Q: The target is a phasin family protein from Hufsiella arboris: MAILNVSDLLNTMLGAAKESAAEKWPVMKDLATLSFKNISQNLVQIELMKLKGTITEEQSKLLIEMQKNAFKMMLLAQETVGLLIVEHTLNAALDAVRAVVNTAVGWTII

The starting design is a 68-residue minibinder: SAFFVGQLGRSFRLAIKLSKRGNREAAKYAKINKKALRKLAKAGHPDFAKPFLDLFDEIEKEVEEANN

The predicted pose of the binder on its target:
Amino acid sequence: MAILNVSDLLNTMLGAAKESAAEKWPVMKDLATLSFKNISQNLVQIELMKLKGTITEEQSKLLIEMQKNAFKMMLLAQETVGLLIVEHTLNAALDAVRAVVNTAVGWTII
Amino acid sequence: SAFFVGQLGRSFRLAIKLSKRGNREAAKYAKINKKALRKLAKAGHPDFAKPFLDLFDEIEKEVEEANN
């Protein structure tokens, strides 16, 4: 029914995030992994709700915006990395899955 | 929708705790997400919107208390 898979999305995002964060990855890894797991689960849930007709494109974009901001807040709360590294890491992860997510959902949500 | 509300609620409560400790970046993103939550709370069917409306009311109360 749904095309997206949580484990596949998570592993793809982690690979891109690790490369982007470079030497900072060890201090970001645990919290970023938890956060990307949440984002992956949200993306799969959005696809499922779209298939059921219970979510709109606007609602999906708002949920994603909030999850991106939650990622930034959580990583900055550790006080181990700055905003630029946090943003680059998040953007790299989302870039890596953007095509497969937007194609599967049928909307440009990331 | 209960799935999304739980995750969002936890992030907002974390942002409030960090804001009380002086973390201005957490406060900034909490304000941005409060605006997004308001828009989301107004969208969709009543069953979808209700948990987000409840979350919005909780967050407004917690933010007002943090600013006092």
């Amino acid at each position: 029914m749904a095309i997206l898979n949580v484990s596949d999305l998570l592993n793809t995002m982690l690979g891109a995030a690790k490369e982007s964060a470079a030497e900072k990855w060890p201090v970001m890894k645990d919290l970023a992994t938890l956060s990307f797991k949440n984002i992956s689960q949200n993306l799969v849930q959005i696809e499922l709700m779209k298939l059921k007709g219970t979510i709109t494109e606007e609602q999906s974009k708002l949920l994603i915006e909030m999850q991106k901001n939650a990622f930034k807040m959580m990583l900055l709360a550790q006080e181990t990395v700055g905003l630029l590294i946090v943003e680059h890491t998040l953007n790299a992860a989302l870039d890596a899955v953007r095509a497969v997510v937007n194609t599967a959902v049928g909307w440009t949500i990331i | 929708s209960a799935f999304f509300v739980g995750q969002l609620g936890r992030s907002f409560r974390l942002a409030i705790k960090l804001s009380k400790r002086g973390n201005r970046e957490a406060a900034k993103y909490a304000k941005i997400n409060k605006k997004a939550l308001r828009k989301l709370a107004k969208a969709g069917h009543p069953d979808f919107a209700k948990p987000f409306l409840d979350l919005f009311d909780e967050i407004e109360k917690e933010v007002e208390e943090a600013n006092n």

How does it sit?

A: Every structure here is modelled, and every verdict on binding is a prediction, not a measurement. Binder helix 1 lays Phe4 against target Ile46, Met49 and Leu63. Helix 2 runs along the target from Gln59 to Leu76, and helix 3 adds Phe48 and Phe52.

Q: Binder Leu14 rests on target Met74. Would Leu14Ile improve on the incumbent, the best design so far?

A: No, it's a predicted lateral change. Isoleucine only grazes Met74, suggesting that a close fit matters little here.

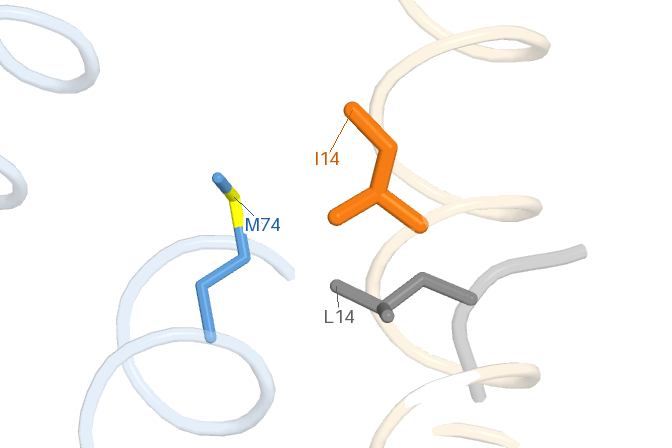
Leu14Ile beside target Met74, with the old side chain gray, the new one orange and target residues blue. Here and below, any dashes link polar atoms that lie close in one sampled model; the text counts only contacts that most of the models share.

Q: Tyr29 lies against target Asn69, Lys72 and Met73. Would Tyr29Ile compromise the hold?

A: Yes, the predicted hold weakens. Isoleucine keeps those neighbours, but a flat ring probably covers them better.

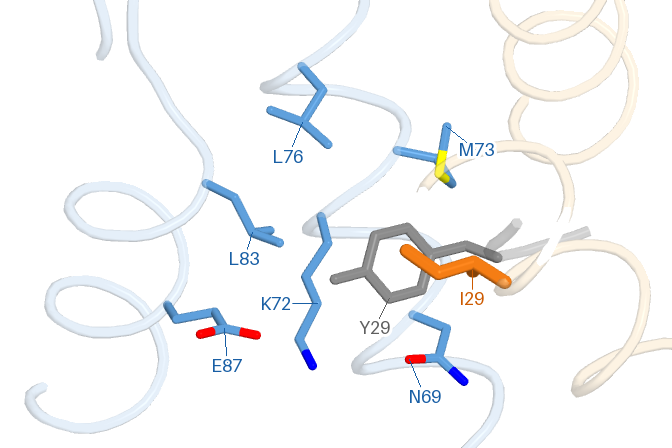
Tyr29Ile with target Asn69, Lys72 and Met73.

Q: Gln7 hydrogen-bonds to target Asn38 and Asn42, while Leu40 touches target Gln59, Leu62 and Leu63. Gln7Leu with Leu40Phe: gain, loss or wash?

A: A large predicted gain, making this the incumbent. Leu7 nestles among target Ser35, Asn38, Ile39 and Ala70, Phe40 adds Met66, and the binder's backbone now hydrogen-bonds to both asparagines. More buried nonpolar surface probably helps, though neither swap can claim the credit alone.

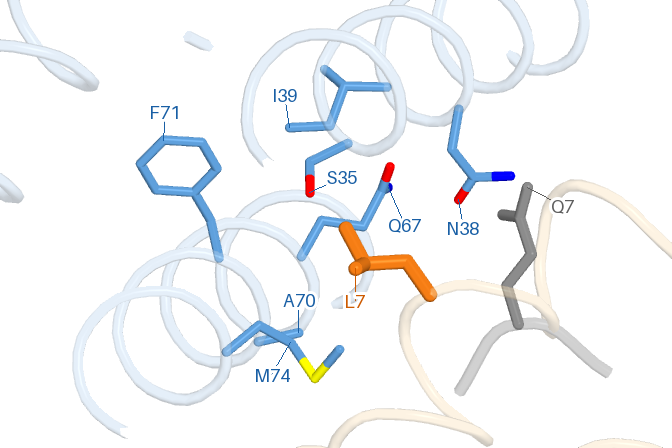
Gln7Leu with target Ser35, Asn38, Ile39 and Ala70.

Q: Ala2 makes no lasting contact with the target. Should I prioritize Ala2Leu?

A: No, predicted binding falls sharply. Leucine finds no partner either, and binder His45 loses target Ile55 and Gln59. Why this happens is unclear from the contacts.

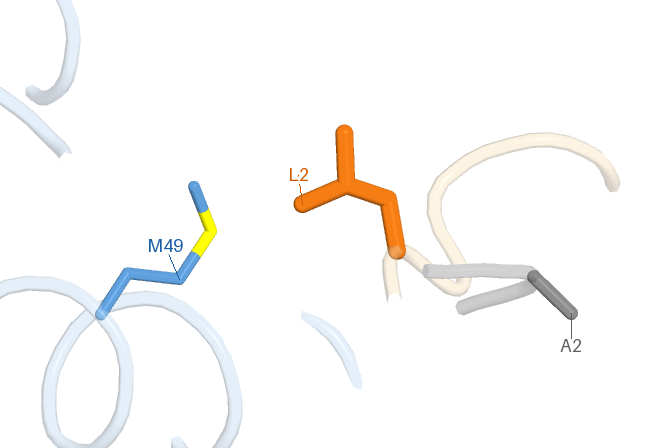
Ala2Leu near target Met49, with the old binder laid onto the new pose.

Q: Leu7 sits by target Asn38, Ile39 and Ala70, and Phe48 by target Met49, Ile55 and Leu63. Leu7Glu with Phe48Tyr: keep or toss?

A: Toss; modelled binding is far worse. Glu7 hydrogen-bonds to target Asn42 and Gln67 but gives up Ile39 and Ala70, while Tyr48 touches only Thr54. Either loss of nonpolar contact could be responsible.

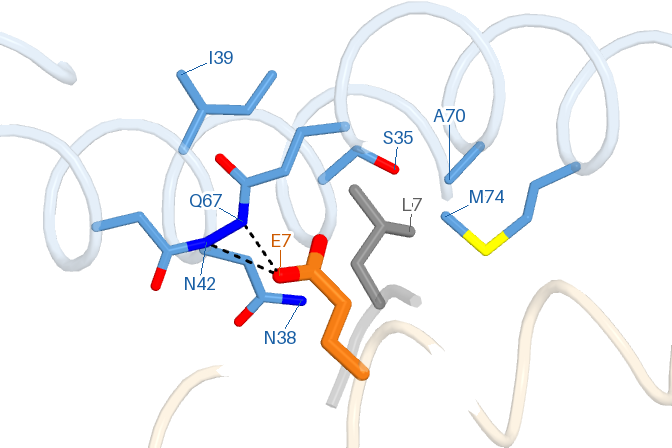
Leu7Glu with target Asn38, Ile39, Asn42, Gln67 and Ala70.

Q: Phe4 spans target Asn42, Gln45, Ile46, Met49 and Leu63, and Lys39 touches target Leu62. Would Phe4Gln with Lys39Leu mature affinity?

A: No, it erodes predicted affinity severely. Gln4 leaves the hydrophobic patch for target Gln41, and Leu39 hardly reaches Leu62. Losing the ring is the likelier cause, though this trial cannot separate them.

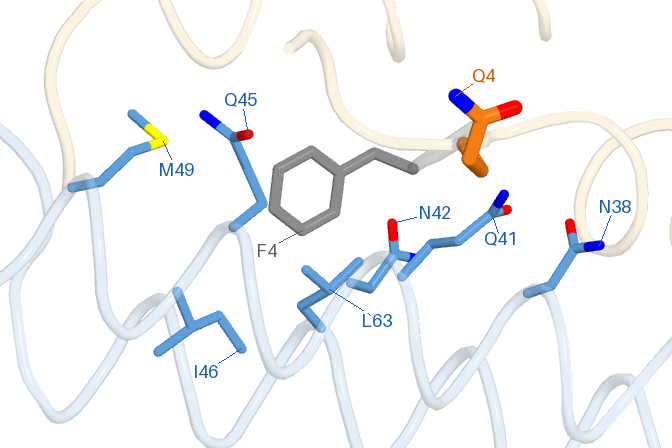
Phe4Gln with target Gln41, Ile46, Met49 and Leu63.

Q: Leu8 meets target Met66 and Gln67. Would Leu8Ile improve on the incumbent?

A: No, it's a predicted setback. Isoleucine keeps both partners, so the contacts offer no explanation.

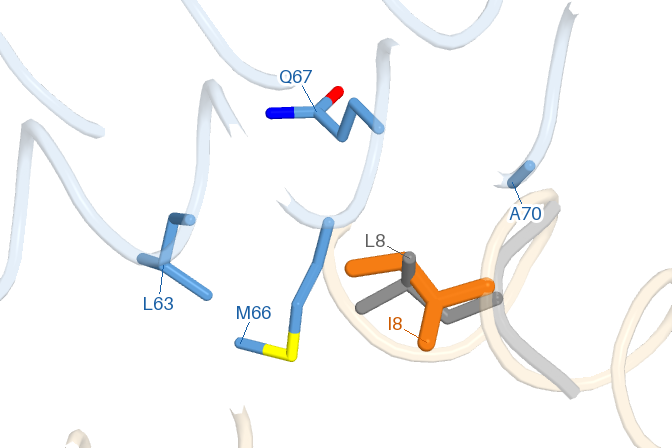
Leu8Ile with target Met66 and Gln67.

Q: Glu25, on helix 2, has no consistent partner in the incumbent. Would Glu25Ala compromise the hold?

A: Unlikely; the predicted hold tightens greatly, and this becomes the incumbent. The binder resettles, with Ala25 on target Met73, Phe12 on target Ala70, and Ser11 hydrogen-bonded to target Asn38. Removing an unpaired charge probably lets the helix settle against a nonpolar surface.

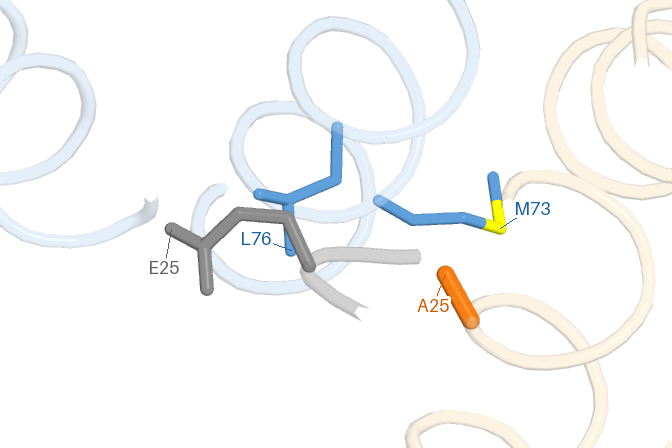
Glu25Ala with target Met73 and Leu76, the old binder laid onto the new pose.

Q: Leu7 now touches target Asn38, Asn42 and Gln67, and Phe40 target Glu58, Gln59 and Leu62. Leu7Gln with Phe40Leu: gain, loss or wash?

A: A large predicted loss. Gln7 hydrogen-bonds to target Asn42 and Gln67, but the binder moves, and its Ser11 and Phe12 lose their new contacts. The earlier pair of swaps evidently still matters alongside Ala25.

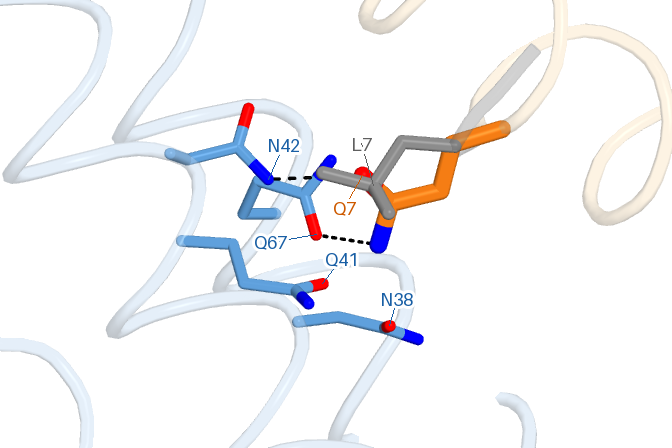
Leu7Gln with target Asn38, Asn42 and Gln67.

Q: Tyr29 still covers target Asn69, Lys72 and Met73. Should I prioritize Tyr29Arg?

A: No, predicted binding drops steeply. Arginine hydrogen-bonds to Asn69 but brings positive charge close to Lys72, and the binder repositions. Repulsion probably compounds the loss of the ring.

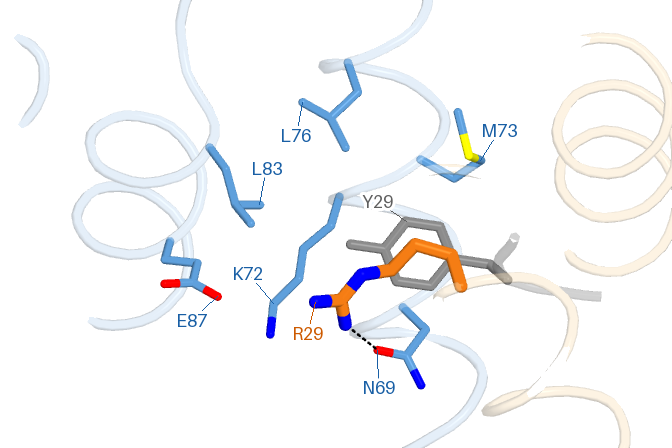
Tyr29Arg with target Asn69, Lys72 and Met73.

Q: Ala15 sits against target Met73. Ala15Tyr: keep or toss?

A: Toss; computed binding is much worse. Tyrosine still touches Met73, but the binder is displaced and Ser11 loses its bond to target Asn38. The ring is probably too bulky here.

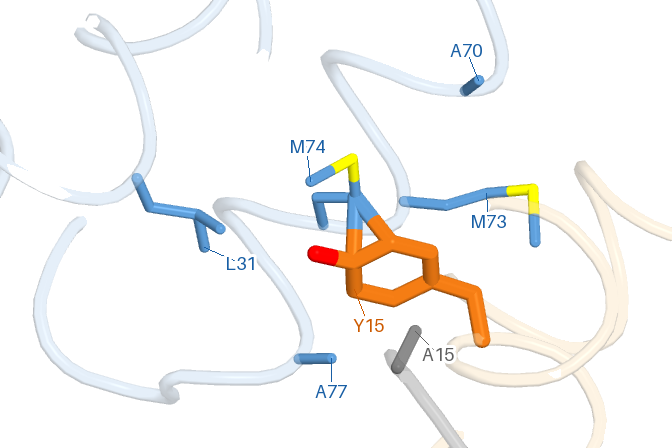
Ala15Tyr with target Ala70, Met73 and Met74.

Q: Phe40 lies along target Glu58, Gln59 and Leu62. Would Phe40Tyr count as affinity-maturing?

A: No, predicted affinity stays flat. Tyrosine keeps those contacts and hydrogen-bonds to Gln59, which perhaps only repays the water its hydroxyl gives up.

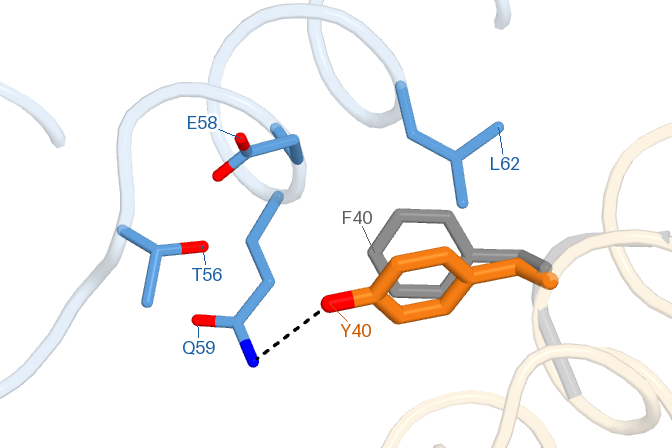
Phe40Tyr with target Glu58, Gln59 and Leu62.

Q: Leu8 contacts target Met66 and Gln67, and Ala25 target Met73. Would Leu8Val with Ala25Met improve on the incumbent?

A: No, the modelled change is lateral. Val8 only brushes its partners, while Met25 also reaches target Leu76. The swaps may offset each other, or both may be neutral.

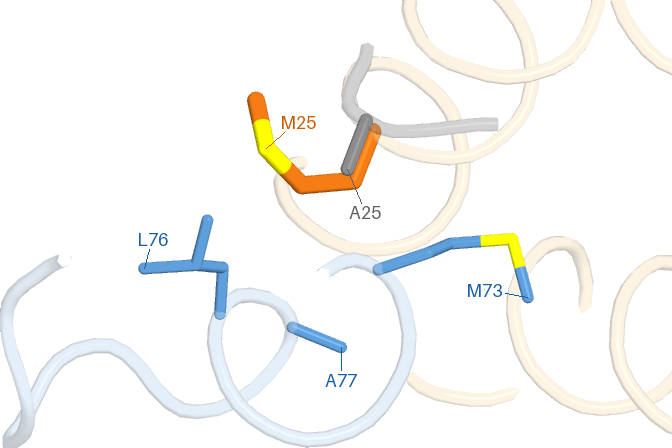
Ala25Met with target Met73 and Leu76.

Q: Arg21 hydrogen-bonds to the backbone of target Leu76 and Val81, and Ala25 touches target Met73. Would Arg21Lys with Ala25Val compromise the hold?

A: Unlikely; the predicted hold stays about the same. Lysine keeps those bonds and adds the backbone of target Gln78, while valine stays on Met73. Both seem to fill the old roles, so the incumbent stands.

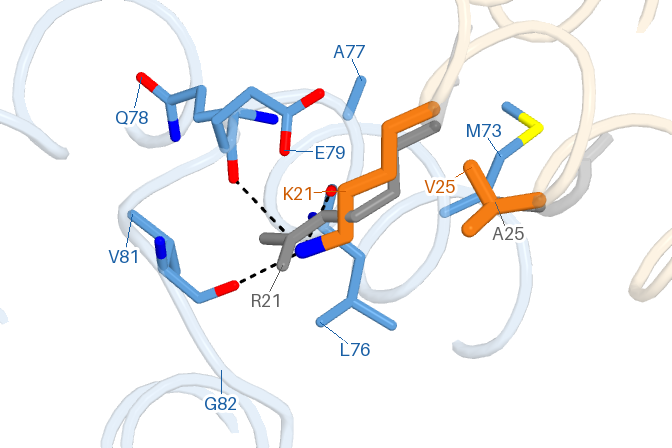
Arg21Lys and Ala25Val with target Met73, Leu76, Gln78 and Val81.

Q: Back to Tyr29, against target Asn69, Lys72 and Met73. Tyr29Phe: gain, loss or wash?

A: A predicted wash. Phenylalanine keeps the same partners. Given how isoleucine and arginine fare, the ring appears to matter and the hydroxyl does not.

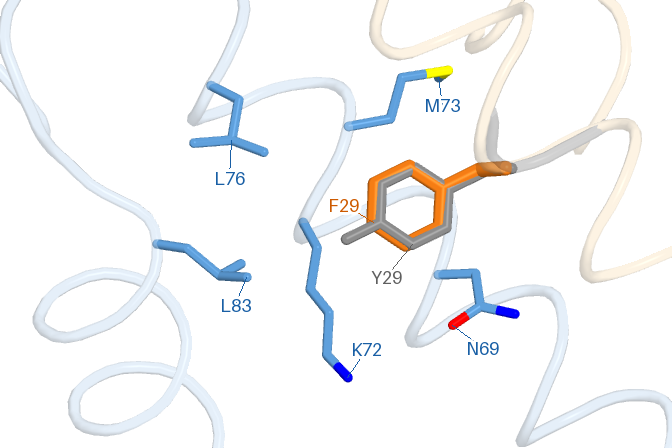
Tyr29Phe with target Asn69, Lys72 and Met73.

Q: Lys28 skims target Leu83, and Phe48 rests on target Gln59, Leu62 and Leu63. Should I prioritize Lys28Tyr with Phe48Arg?

A: No, predicted binding falls a long way. Tyr28 finds no lasting partner, Arg48 just grazes target Met49, and the binder sits differently. Putting charge in place of a ring that covers leucines is the likelier cause, though the swaps come together.

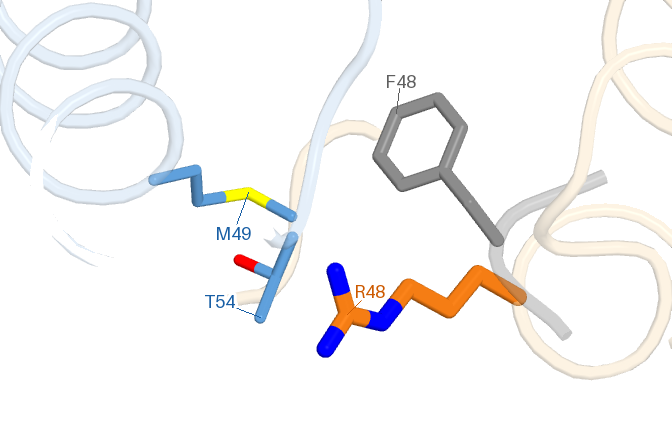
Phe48Arg near target Met49 and Thr54, with the old binder laid onto the new pose.

Q: Which design comes out best?

A: The one carrying Gln7Leu, Glu25Ala and Leu40Phe. It is predicted to bind far better than the start, with a confidently modelled interface.

Its sequence is: SAFFVGLLGRSFRLAIKLSKRGNRAAAKYAKINKKALRKFAKAGHPDFAKPFLDLFDEIEKEVEEANN

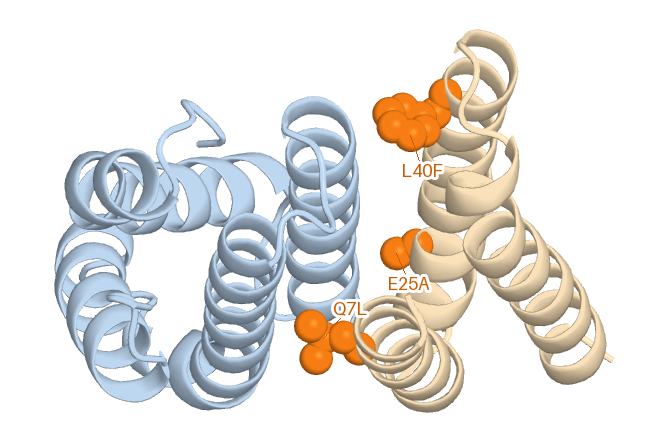
The final complex, target pale blue and binder pale orange, with side chains that differ from the start as orange spheres.

Q: What does this target want from a binder?

A: The predictions favor nonpolar cover for its methionines and leucines. On the binder, that means Phe4 against target Ile46, Met49 and Leu63, Phe48 against target Leu62 and Leu63, and Leu7 together with an aromatic at 40, although the evidence for these comes from paired swaps. Leucine is preferred to isoleucine at 8.

Around target Met73, they favor a ring at binder position 29, a small residue at 15 and an uncharged one at 25, where alanine suffices. Polar anchors include binder Ser11 to target Asn38, and arginine or lysine at 21 to the target's backbone.

They disfavor glutamate at 25, positive charge beside target Lys72, bulk at 15 and leucine at 2. Trading nonpolar contacts for polar side chains at 4, 7 or 48 also looks costly, even where new hydrogen bonds form.